# Designing a helical minibinder for a Microvirga ABM domain

The surface this binder covers is made mostly of β-strands, where hydrophobic side chains lie alongside a few charged ones and some exposed backbone. It belongs to an ABM domain-containing protein from Microvirga. The binder has 82 residues and meets this surface mainly with its first two helices.

Target sequence: MYAVIRKFNKMRSVDEVARRAEAGLVPILRQSPGFRGYYVINGGNDVGVSINLFDTQDAAQEAHRRAMAWIKDNLSDFYEGQPEVTTGEVIVSVPAQGAMAA

Starting binder sequence: HDTPEEIEEKRKSLKLIRDVLGWLMRMLEEGKKEGLEEAYRIYQILHSIFVTQLRKAEGGEEVRKLLDKVFDKYEEVKKAHQ

Structure prediction before any mutation:
């Protein structure tokens, strides 16, 4: 499983953005191959974070491209600049006590 | 050994993970049952990325300590709602 994390450092009205994303972006992501989940975090102080989960790196990268296109077309009035992006493989592990083999 | 590009990417990843862990901590400090399962799933994602790619990167020890604090707080809140 593969995660894409996007952090927007200057995003006003994060709760409204989340409602719009649930209505317009999430349906696109659900129809995308390998979709596993979508999370939005209201960071306070005009900071918003989203997490996309997909089965594979390729699926996550394609979905990230589609998500950014939708965000630019539909949310451009809500944020400034480019998001910070972190990606990585998600491996199920025992919480806090057991990392899977490195 | 990491290339200069890899070092910079790891630094950016650690910064983002640290910031998200800070927000998880604030949410967990509210002590509510609502959102607790989602908070744990987000923690697991961040922990997995950290352990697999970032554990030995510069700044990794600070993030490891924060991961531990977030897990401890999650367990505290979970126990309070058993």
């Amino acid at each position: 499983m593969y995660a894409v994390i996007r952090k927007f450092n200057k995003m006003r009205s994060v709760d409204e953005v989340a409602r719009r994303a649930e209505a317009g972006l999430v349906p696109i992501l659900r129809q995308s191959p390998g979709f596993r989940g979508y999370y939005v975090i209201n960071g306070g102080n005009d900071v918003g974070v989203s997490i996309n989960l997909f089965d594979t790196q390729d699926a996550a990268q394609e979905a990230h491209r589609r998500a950014m296109a939708w965000i630019k077309d539909n949310l451009s009035d809500f944020y400034e600049g480019q998001p910070e992006v972190t990606t990585g493989e998600v491996i199920v592990s025992v919480p806090a006590q057991g990392a899977m083999a490195a | 050994h990491d290339t200069p590009e890899e070092i910079e990417e790891k630094r950016k990843s650690l910064k983002l993970i640290r910031d998200v862990l800070g927000w998880l901590m604030r949410m967990l400090e509210e002590g509510k049952k609502e959102g607790l399962e989602e908070a744990y799933r987000i923690y697991q994602i961040l922990h997995s990325i950290f352990v697999t790619q970032l554990r030995k990167a510069e700044g990794g020890e600070e993030v490891r300590k924060l991961l531990d604090k977030v897990f401890d707080k999650y367990e505290e809140v979970k126990k309070a709602h058993q």

Every structure and outcome here is computed, with designs judged at their predicted interface, and none is measured. Each mutant is made from, and compared with, the best design so far, called the parent.

## 1. W23V + R41E

Q: Do the predictions advise avoiding W23V + R41E?

A: No, predicted binding rises greatly. In helix 1, the binder's W23 lies against target I41 and G43, while the smaller V23 keeps only G43. In helix 2, the binder's R41 only grazes target Y39, whereas E41 rests against it and forms a hydrogen bond.

Elsewhere, binder T52 and Q53 gain hydrogen bonds to the backbone of target E89, while binder S48 loses its own and binder S13 stops packing against target T86. The helices may be settling into a better fit, but neither change can be credited alone. This mutant becomes the parent.

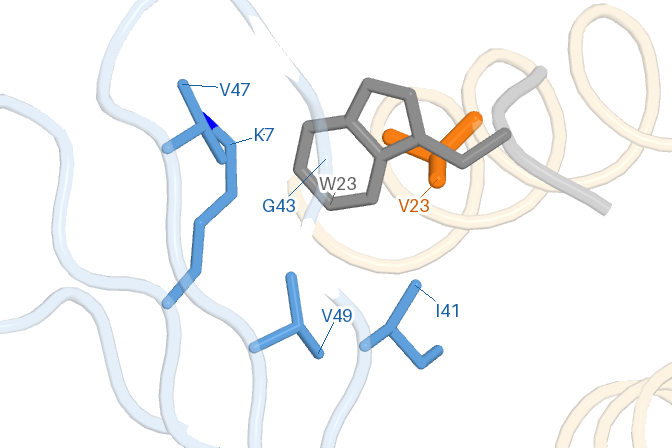
W23V near target I41, G43 and V49, with the old side chain in gray, the new one in orange and target residues in blue. Each close-up shows one of several predicted models, with close polar atoms joined by dashes; the text follows the consensus of the predictions, so the two can differ.

## 2. I45W + Q53S

Q: Is I45W + Q53S predicted to render the binder less effective?

A: Yes, far less, and the model cannot place it on the target with confidence. In the parent, helix 2 sets I45 against target Y39, I51 and L53, and Q53 hydrogen-bonds to the backbone of target T87 and E89. Tryptophan may be too bulky for the first site, and serine too short for the second. Neither change is kept.

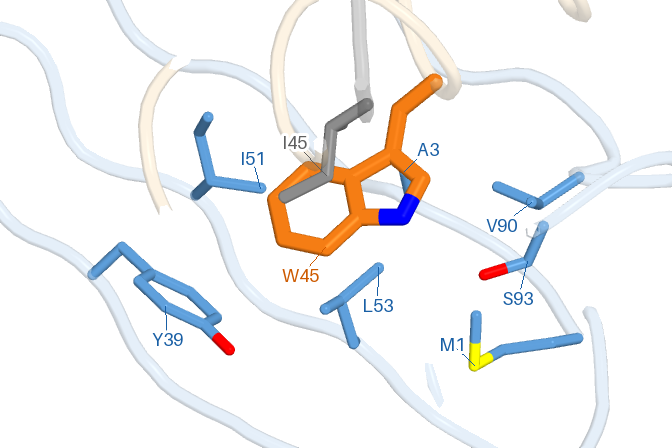
I45W beside target Y39, I51, L53 and V90.

## 3. V20I + I45L

Q: Would you expect V20I + I45L to loosen the binder's hold?

A: Yes, the predicted hold loosens sharply. Binder position 20, in helix 1, touches target V49 as either valine or isoleucine. Binder L45 keeps target Y39 and L53 but trades I51 for V90. Leucine branches farther from the backbone than isoleucine and may fit this patch less well, though the extra bulk at position 20 could also be responsible. The parent stays.

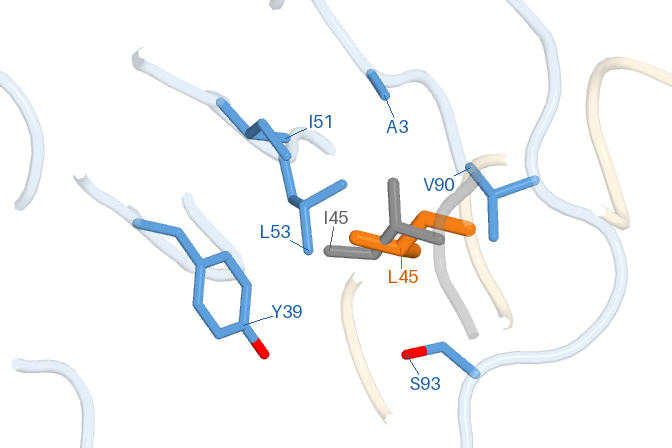
I45L among target Y39, I51, L53 and V90.

## 4. L16W

Q: Is predicted binding lost with L16W?

A: Yes, it declines steeply, and no reliable bound arrangement emerges. The binder's L16 reaches from helix 1 to nestle among target I5, K7, E84, V85 and T86. A side chain so well surrounded probably has little room to grow, and a large, rigid indole ring could push the helix away. L16 is retained.

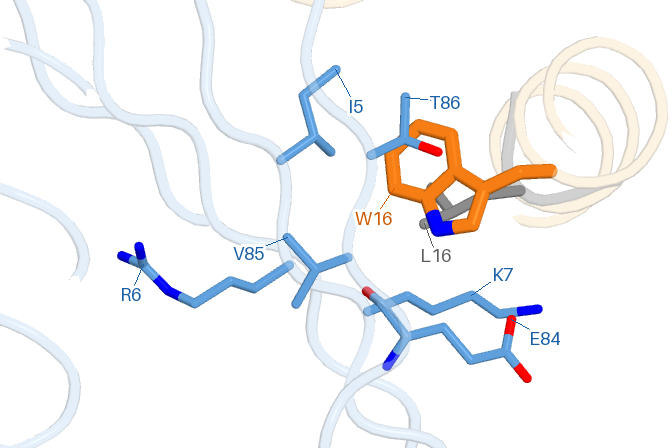
L16W amid target I5, K7, E84, V85 and T86.

## 5. D19N + R26Y

Q: Does D19N + R26Y make a better binder in the model?

A: No, a much worse one is predicted. Both changes lie in helix 1. Binder D19 forms a salt bridge with target K7, while also sitting near the like-charged target E84. Neutral N19 still touches K7 but cannot form that bridge. Binder R26 skims target G43, and Y26 finds no consistent partner.

Binder K15 also leaves target K7 and E84, binder T52 loses its backbone hydrogen bond to target E89, and binder V23 picks up target I41. With so much shifting, the cause is unclear. Both changes are dropped.

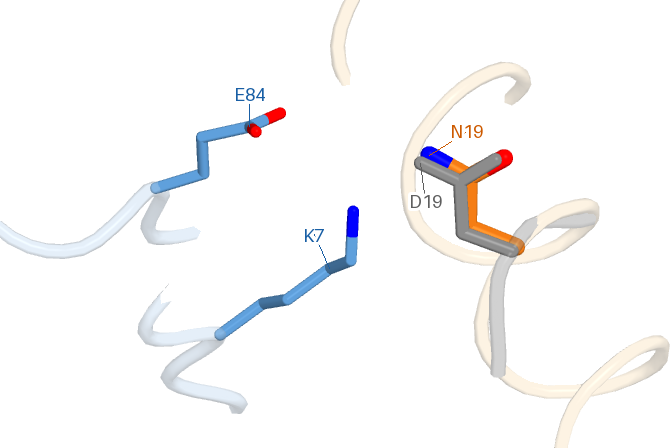
D19N next to target K7 and E84.

## 6. K15N

Q: Going by the predictions, should K15N be avoided?

A: Yes, computed binding drops a long way. The binder's K15, in helix 1, makes a salt bridge with target E84, despite lying near the positive target K7. Shorter, uncharged N15 makes no lasting contact. Lost reach and charge may contribute, as may asparagine's poor fit to helices, but the contacts cannot separate these explanations. K15 stays.

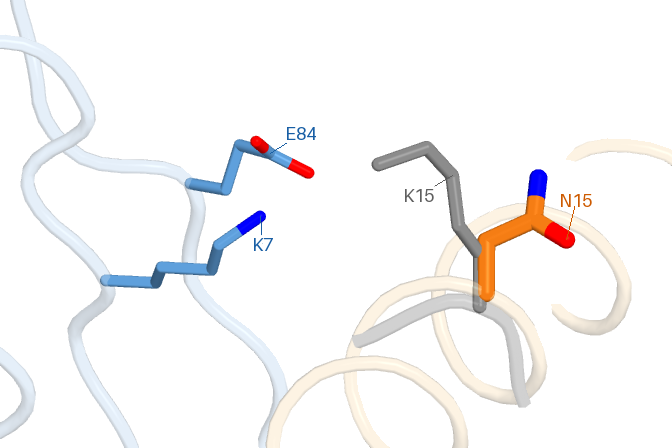
K15N near target K7 and E84.

## 7. I45Q

Q: Does I45Q leave the modelled binder less effective?

A: Yes, predicted binding is far weaker, and the binder's position on the target becomes uncertain. Binder I45 covers the largely nonpolar patch of target Y39, I51 and L53. Burying glutamine's amide there would mean shedding water with few hydrogen bonds in return, which plausibly explains the result. The parent is unchanged.

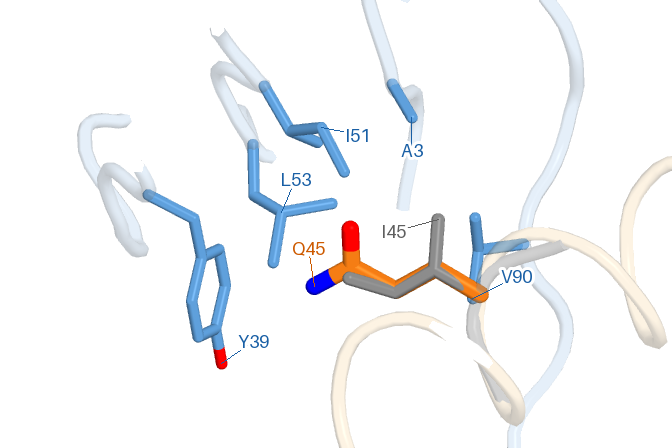
I45Q, with the mutant laid onto the parent's pose, by target Y39, I51 and L53.

## 8. L16M + V20I

Q: Would you expect L16M + V20I to weaken the grip on the target?

A: Yes, the computed grip is much weaker. Yet binder M16 touches the same target residues as L16 (I5, K7, E84, V85 and T86), and binder I20 still meets target V49, so the contacts do not explain the drop. V20I also appears in mutant 3, which makes it a suspect, but it is not tested alone. Neither change is carried forward.

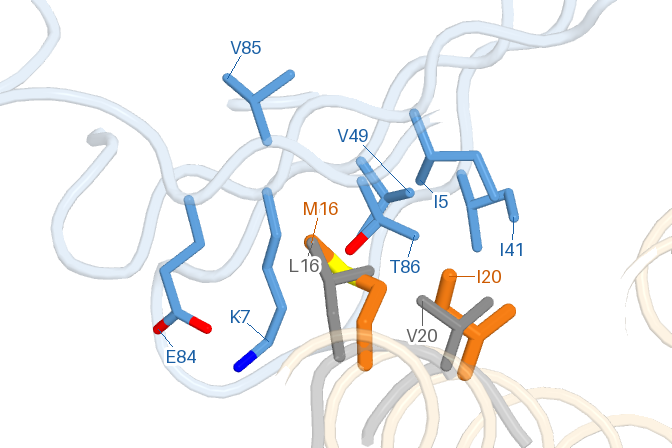
L16M + V20I facing target I5, K7, V49, E84 and T86.

## 9. S13A

Q: Does the model show binding being lost with S13A?

A: No, predicted binding is roughly preserved. In helix 1, the binder's S13 hydrogen-bonds to target T86. Alanine lacks the hydroxyl and simply rests against that residue. The hydrogen bond seems to add little, perhaps because water can serve as an equally good partner. With no clear gain, the parent keeps S13.

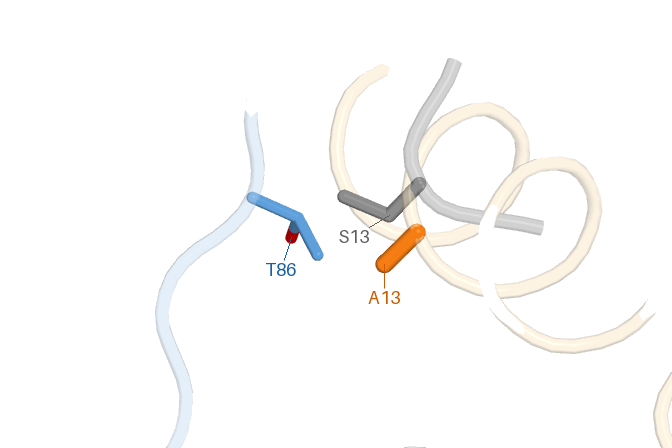
S13A beside target T86.

## 10. D19K + E41Q

Q: Is D19K + E41Q predicted to make a better binder?

A: No, a far worse one. Reversing the charge at binder position 19 swaps a salt bridge with target K7 for one with target E84, and puts a positive group beside K7. Binder Q41 still lies against target Y39 but lacks E41's hydrogen bond.

Binder K15 loses its bridge to E84, binder L16 loses target I5, and binder M27 gains target I41. Crowded positive charges may be disturbing helix 1, although the two changes cannot be judged separately. The parent stands.

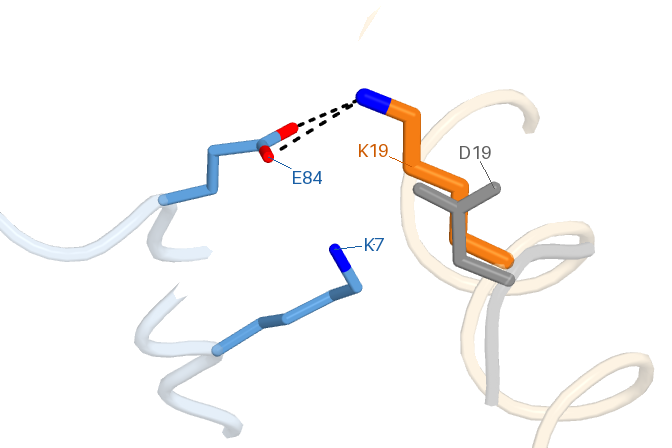
D19K next to target K7 and E84.

## 11. I45V

Q: Is I45V a change the predictions would avoid?

A: Yes, modelled binding drops, though less severely than with I45Q. Valine is hydrophobic and β-branched like isoleucine, but one carbon smaller. Binder V45 keeps target L53 and loses Y39 and I51. Together with mutant 7, this suggests that the patch calls for enough reach as well as nonpolar chemistry. I45 remains.

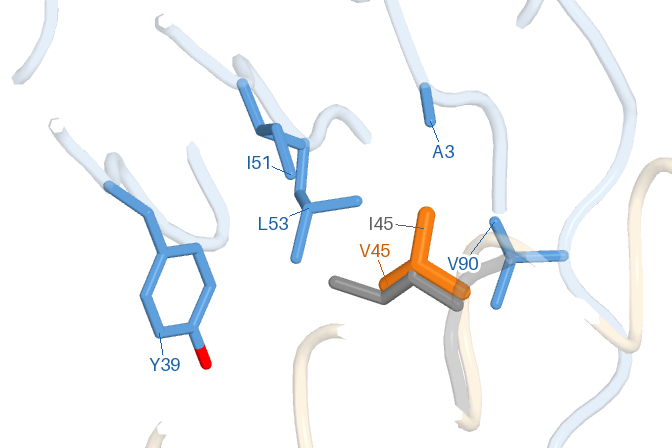
I45V by target Y39, I51 and L53.

## 12. D19G

Q: Is D19G expected to render the binder less effective?

A: No, it is predicted to be about equally effective. Binder G19 only brushes target K7, and the salt bridges from binder D19 to K7 and from binder K15 to target E84 both disappear. Relief of D19's repulsion with E84 may offset the loss.

Missing salt bridges are therefore unlikely to be the whole explanation for mutants 5, 6 and 10. The parent keeps D19.

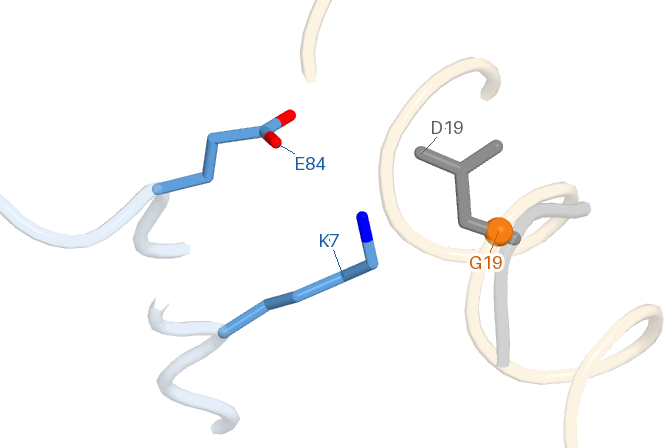
D19G near target K7 and E84.

## 13. V23A

Q: Would you expect V23A to loosen the binder's hold?

A: Yes, the modelled hold becomes far looser. Binder V23 sits against target G43, while A23 makes only glancing contact with target I41 and G43. Glycine has no side chain, so the binder must supply the bulk to close the gap, and alanine is probably too small. The change is discarded.

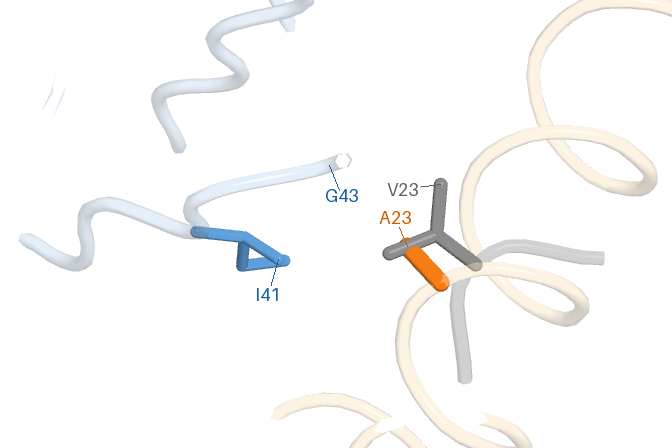
V23A opposite target I41 and G43.

## 14. V23I

Q: Is computed binding lost with V23I?

A: No, there is a clear predicted gain. Binder I23 lies against target G43 just as V23 does, so no new partner accounts for it. Isoleucine's extra carbon may fill the space over the glycine more completely, which would fit the poor result with alanine. This mutant becomes the parent, carrying I23 and E41.

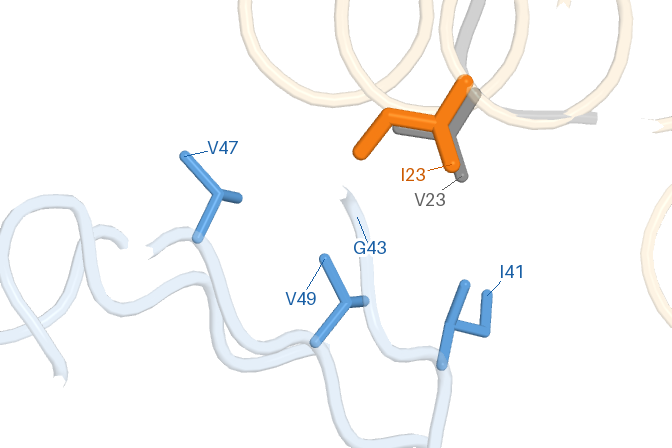
V23I near target I41, G43, V47 and V49.

## 15. D19N + Y40H

Q: Does D19N + Y40H improve predicted binding?

A: No, it makes it much worse. Binder N19 again touches target K7 without a salt bridge, and binder K15 moves away from K7. In helix 2, binder Y40 grazes target M100, while H40 has no stable contact.

Both mutants containing D19N fare badly, yet glycine is tolerated there, so the lost charge alone is an unconvincing cause. Asparagine itself or its accompanying changes could be responsible. The parent stays.

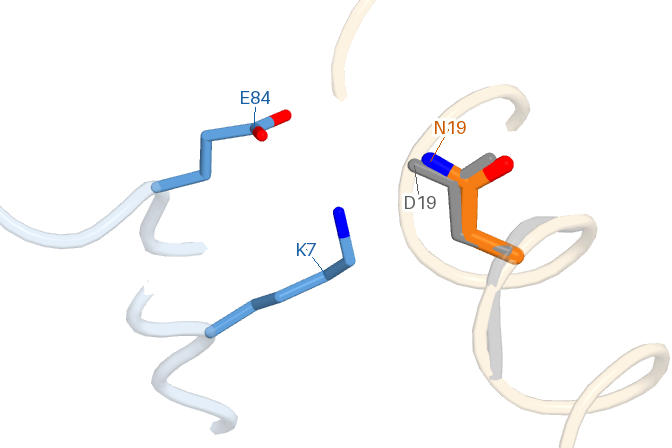
D19N beside target K7 and E84.

## 16. E37D + E41G

Q: On the computed evidence, should E37D + E41G be avoided?

A: Not necessarily; its predicted effect is about neutral. Binder position 37, in helix 2, has no regular target partner as either acid. Binder G41 gives up the hydrogen bond to target Y39 and most of the contact with it. That bond appears dispensable, which cautions against crediting it for the gain in mutant 1. Neither change is adopted.

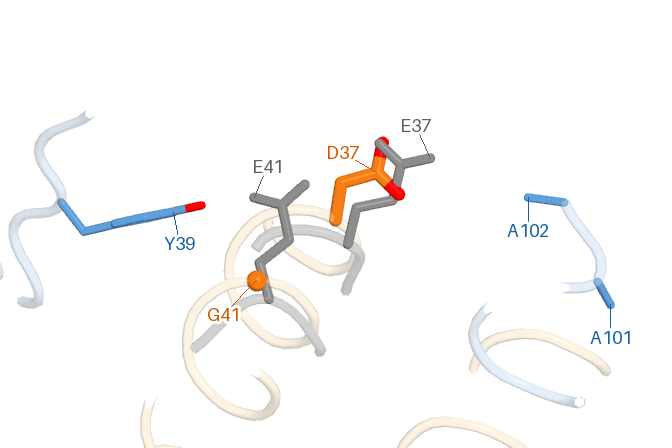
E41G + E37D with target Y39, A101 and A102.

## 17. L16H + Y40F

Q: Does L16H + Y40F render the binder less effective in the model?

A: Yes, far less by prediction. Binder H16 keeps all of leucine's neighbours, adds target R6, and hydrogen-bonds to both the side chain and backbone of target T86. Binder S13 loses its own bond to T86, and binder F40 lacks tyrosine's light touch on target M100.

More contacts need not mean a better interface. Burying a polar ring may cost more than its hydrogen bonds repay, though Y40F could contribute too. Both changes are left behind.

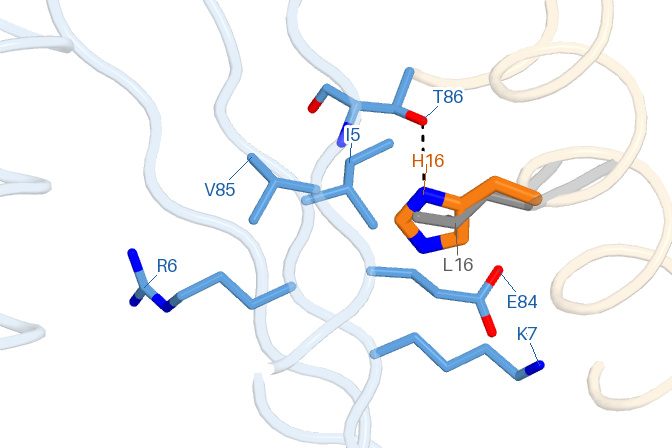
L16H among target I5, R6, K7, E84, V85 and T86.

## 18. Y40F + E41H

Q: Would you expect Y40F + E41H to loosen the hold on the target?

A: No, the predicted hold is about the same. Binder F40 again loses the faint contact with target M100. Binder H41 leans on target Y39 without a hydrogen bond, while binder S48 gains one to the backbone of target E89. Since Y40F is tolerated here, L16H is the likelier cause of the drop in mutant 17. The parent is retained.

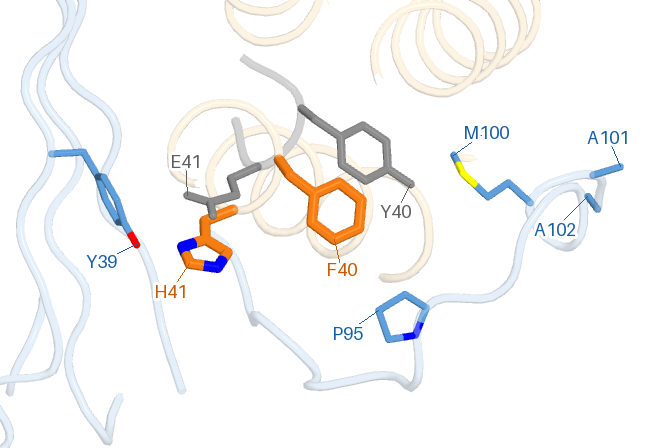
E41H + Y40F near target Y39, P95 and M100.

## 19. I42A

Q: Is predicted binding lost with I42A?

A: Yes, it declines. From helix 2, the binder's I42 presses against target Y39, I41 and I51. Alanine loses Y39 and scarcely reaches the other two, probably leaving this hydrophobic patch underfilled. I42 is kept.

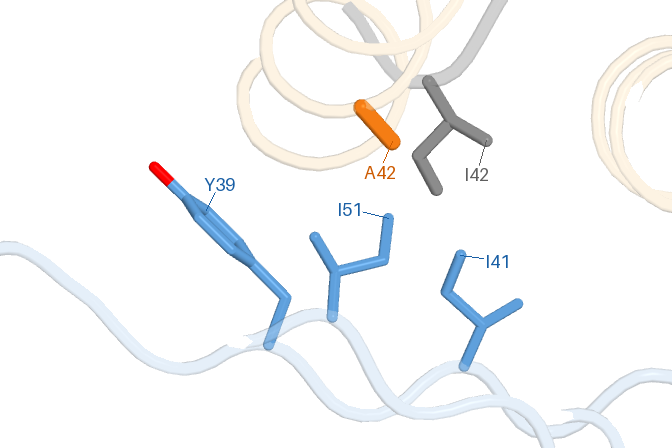
I42A opposite target Y39, I41 and I51.

## What this target wants from a binder

The best design is mutant 14, which differs from the start by W23I + R41E. It is predicted to bind far better than the start, with a confidently modelled interface.

Final binder sequence: HDTPEEIEEKRKSLKLIRDVLGILMRMLEEGKKEGLEEAYEIYQILHSIFVTQLRKAEGGEEVRKLLDKVFDKYEEVKKAHQ

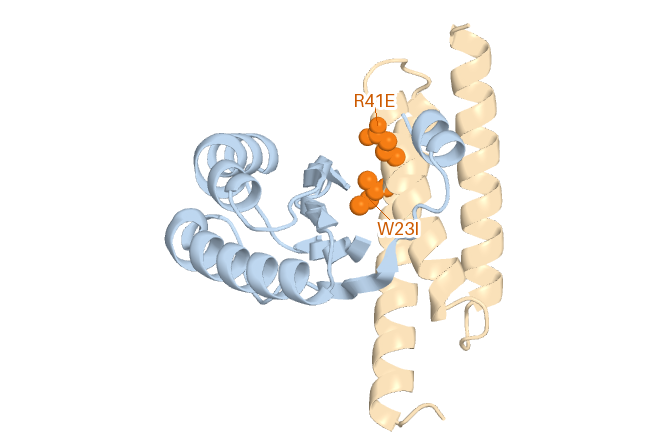
The final complex, with the target in pale blue, the binder in pale orange and the side chains that differ from the start as orange spheres.

The predictions favor well-fitted aliphatic side chains across the target's strands. On helix 1, that means leucine at binder position 16, among target I5, K7 and E84 to T86, and isoleucine at position 23, over target G43. On helix 2, it means isoleucine at positions 42 and 45, covering target Y39, I41, I51 and L53. Valine is the safer choice at binder position 20, against target V49, although isoleucine is only tried there in pairs.

Among polar positions, the predictions favor lysine over asparagine at binder position 15, near target E84. The final design also hydrogen-bonds from binder S48 and Q53 to the backbone of target I91 and E89, though neither bond is tested alone. Binder positions 13, 37, 40 and 41 accept some substitutions, and position 19 accepts glycine.

The predictions disfavor shrinking binder positions 23, 42 or 45, putting tryptophan at 16, or putting glutamine at 45. With less certainty, because they come only in pairs, they also disfavor histidine or methionine at 16, asparagine or lysine at 19, and tryptophan or leucine at 45. On this surface, a close hydrophobic fit appears to matter more than an extra hydrogen bond.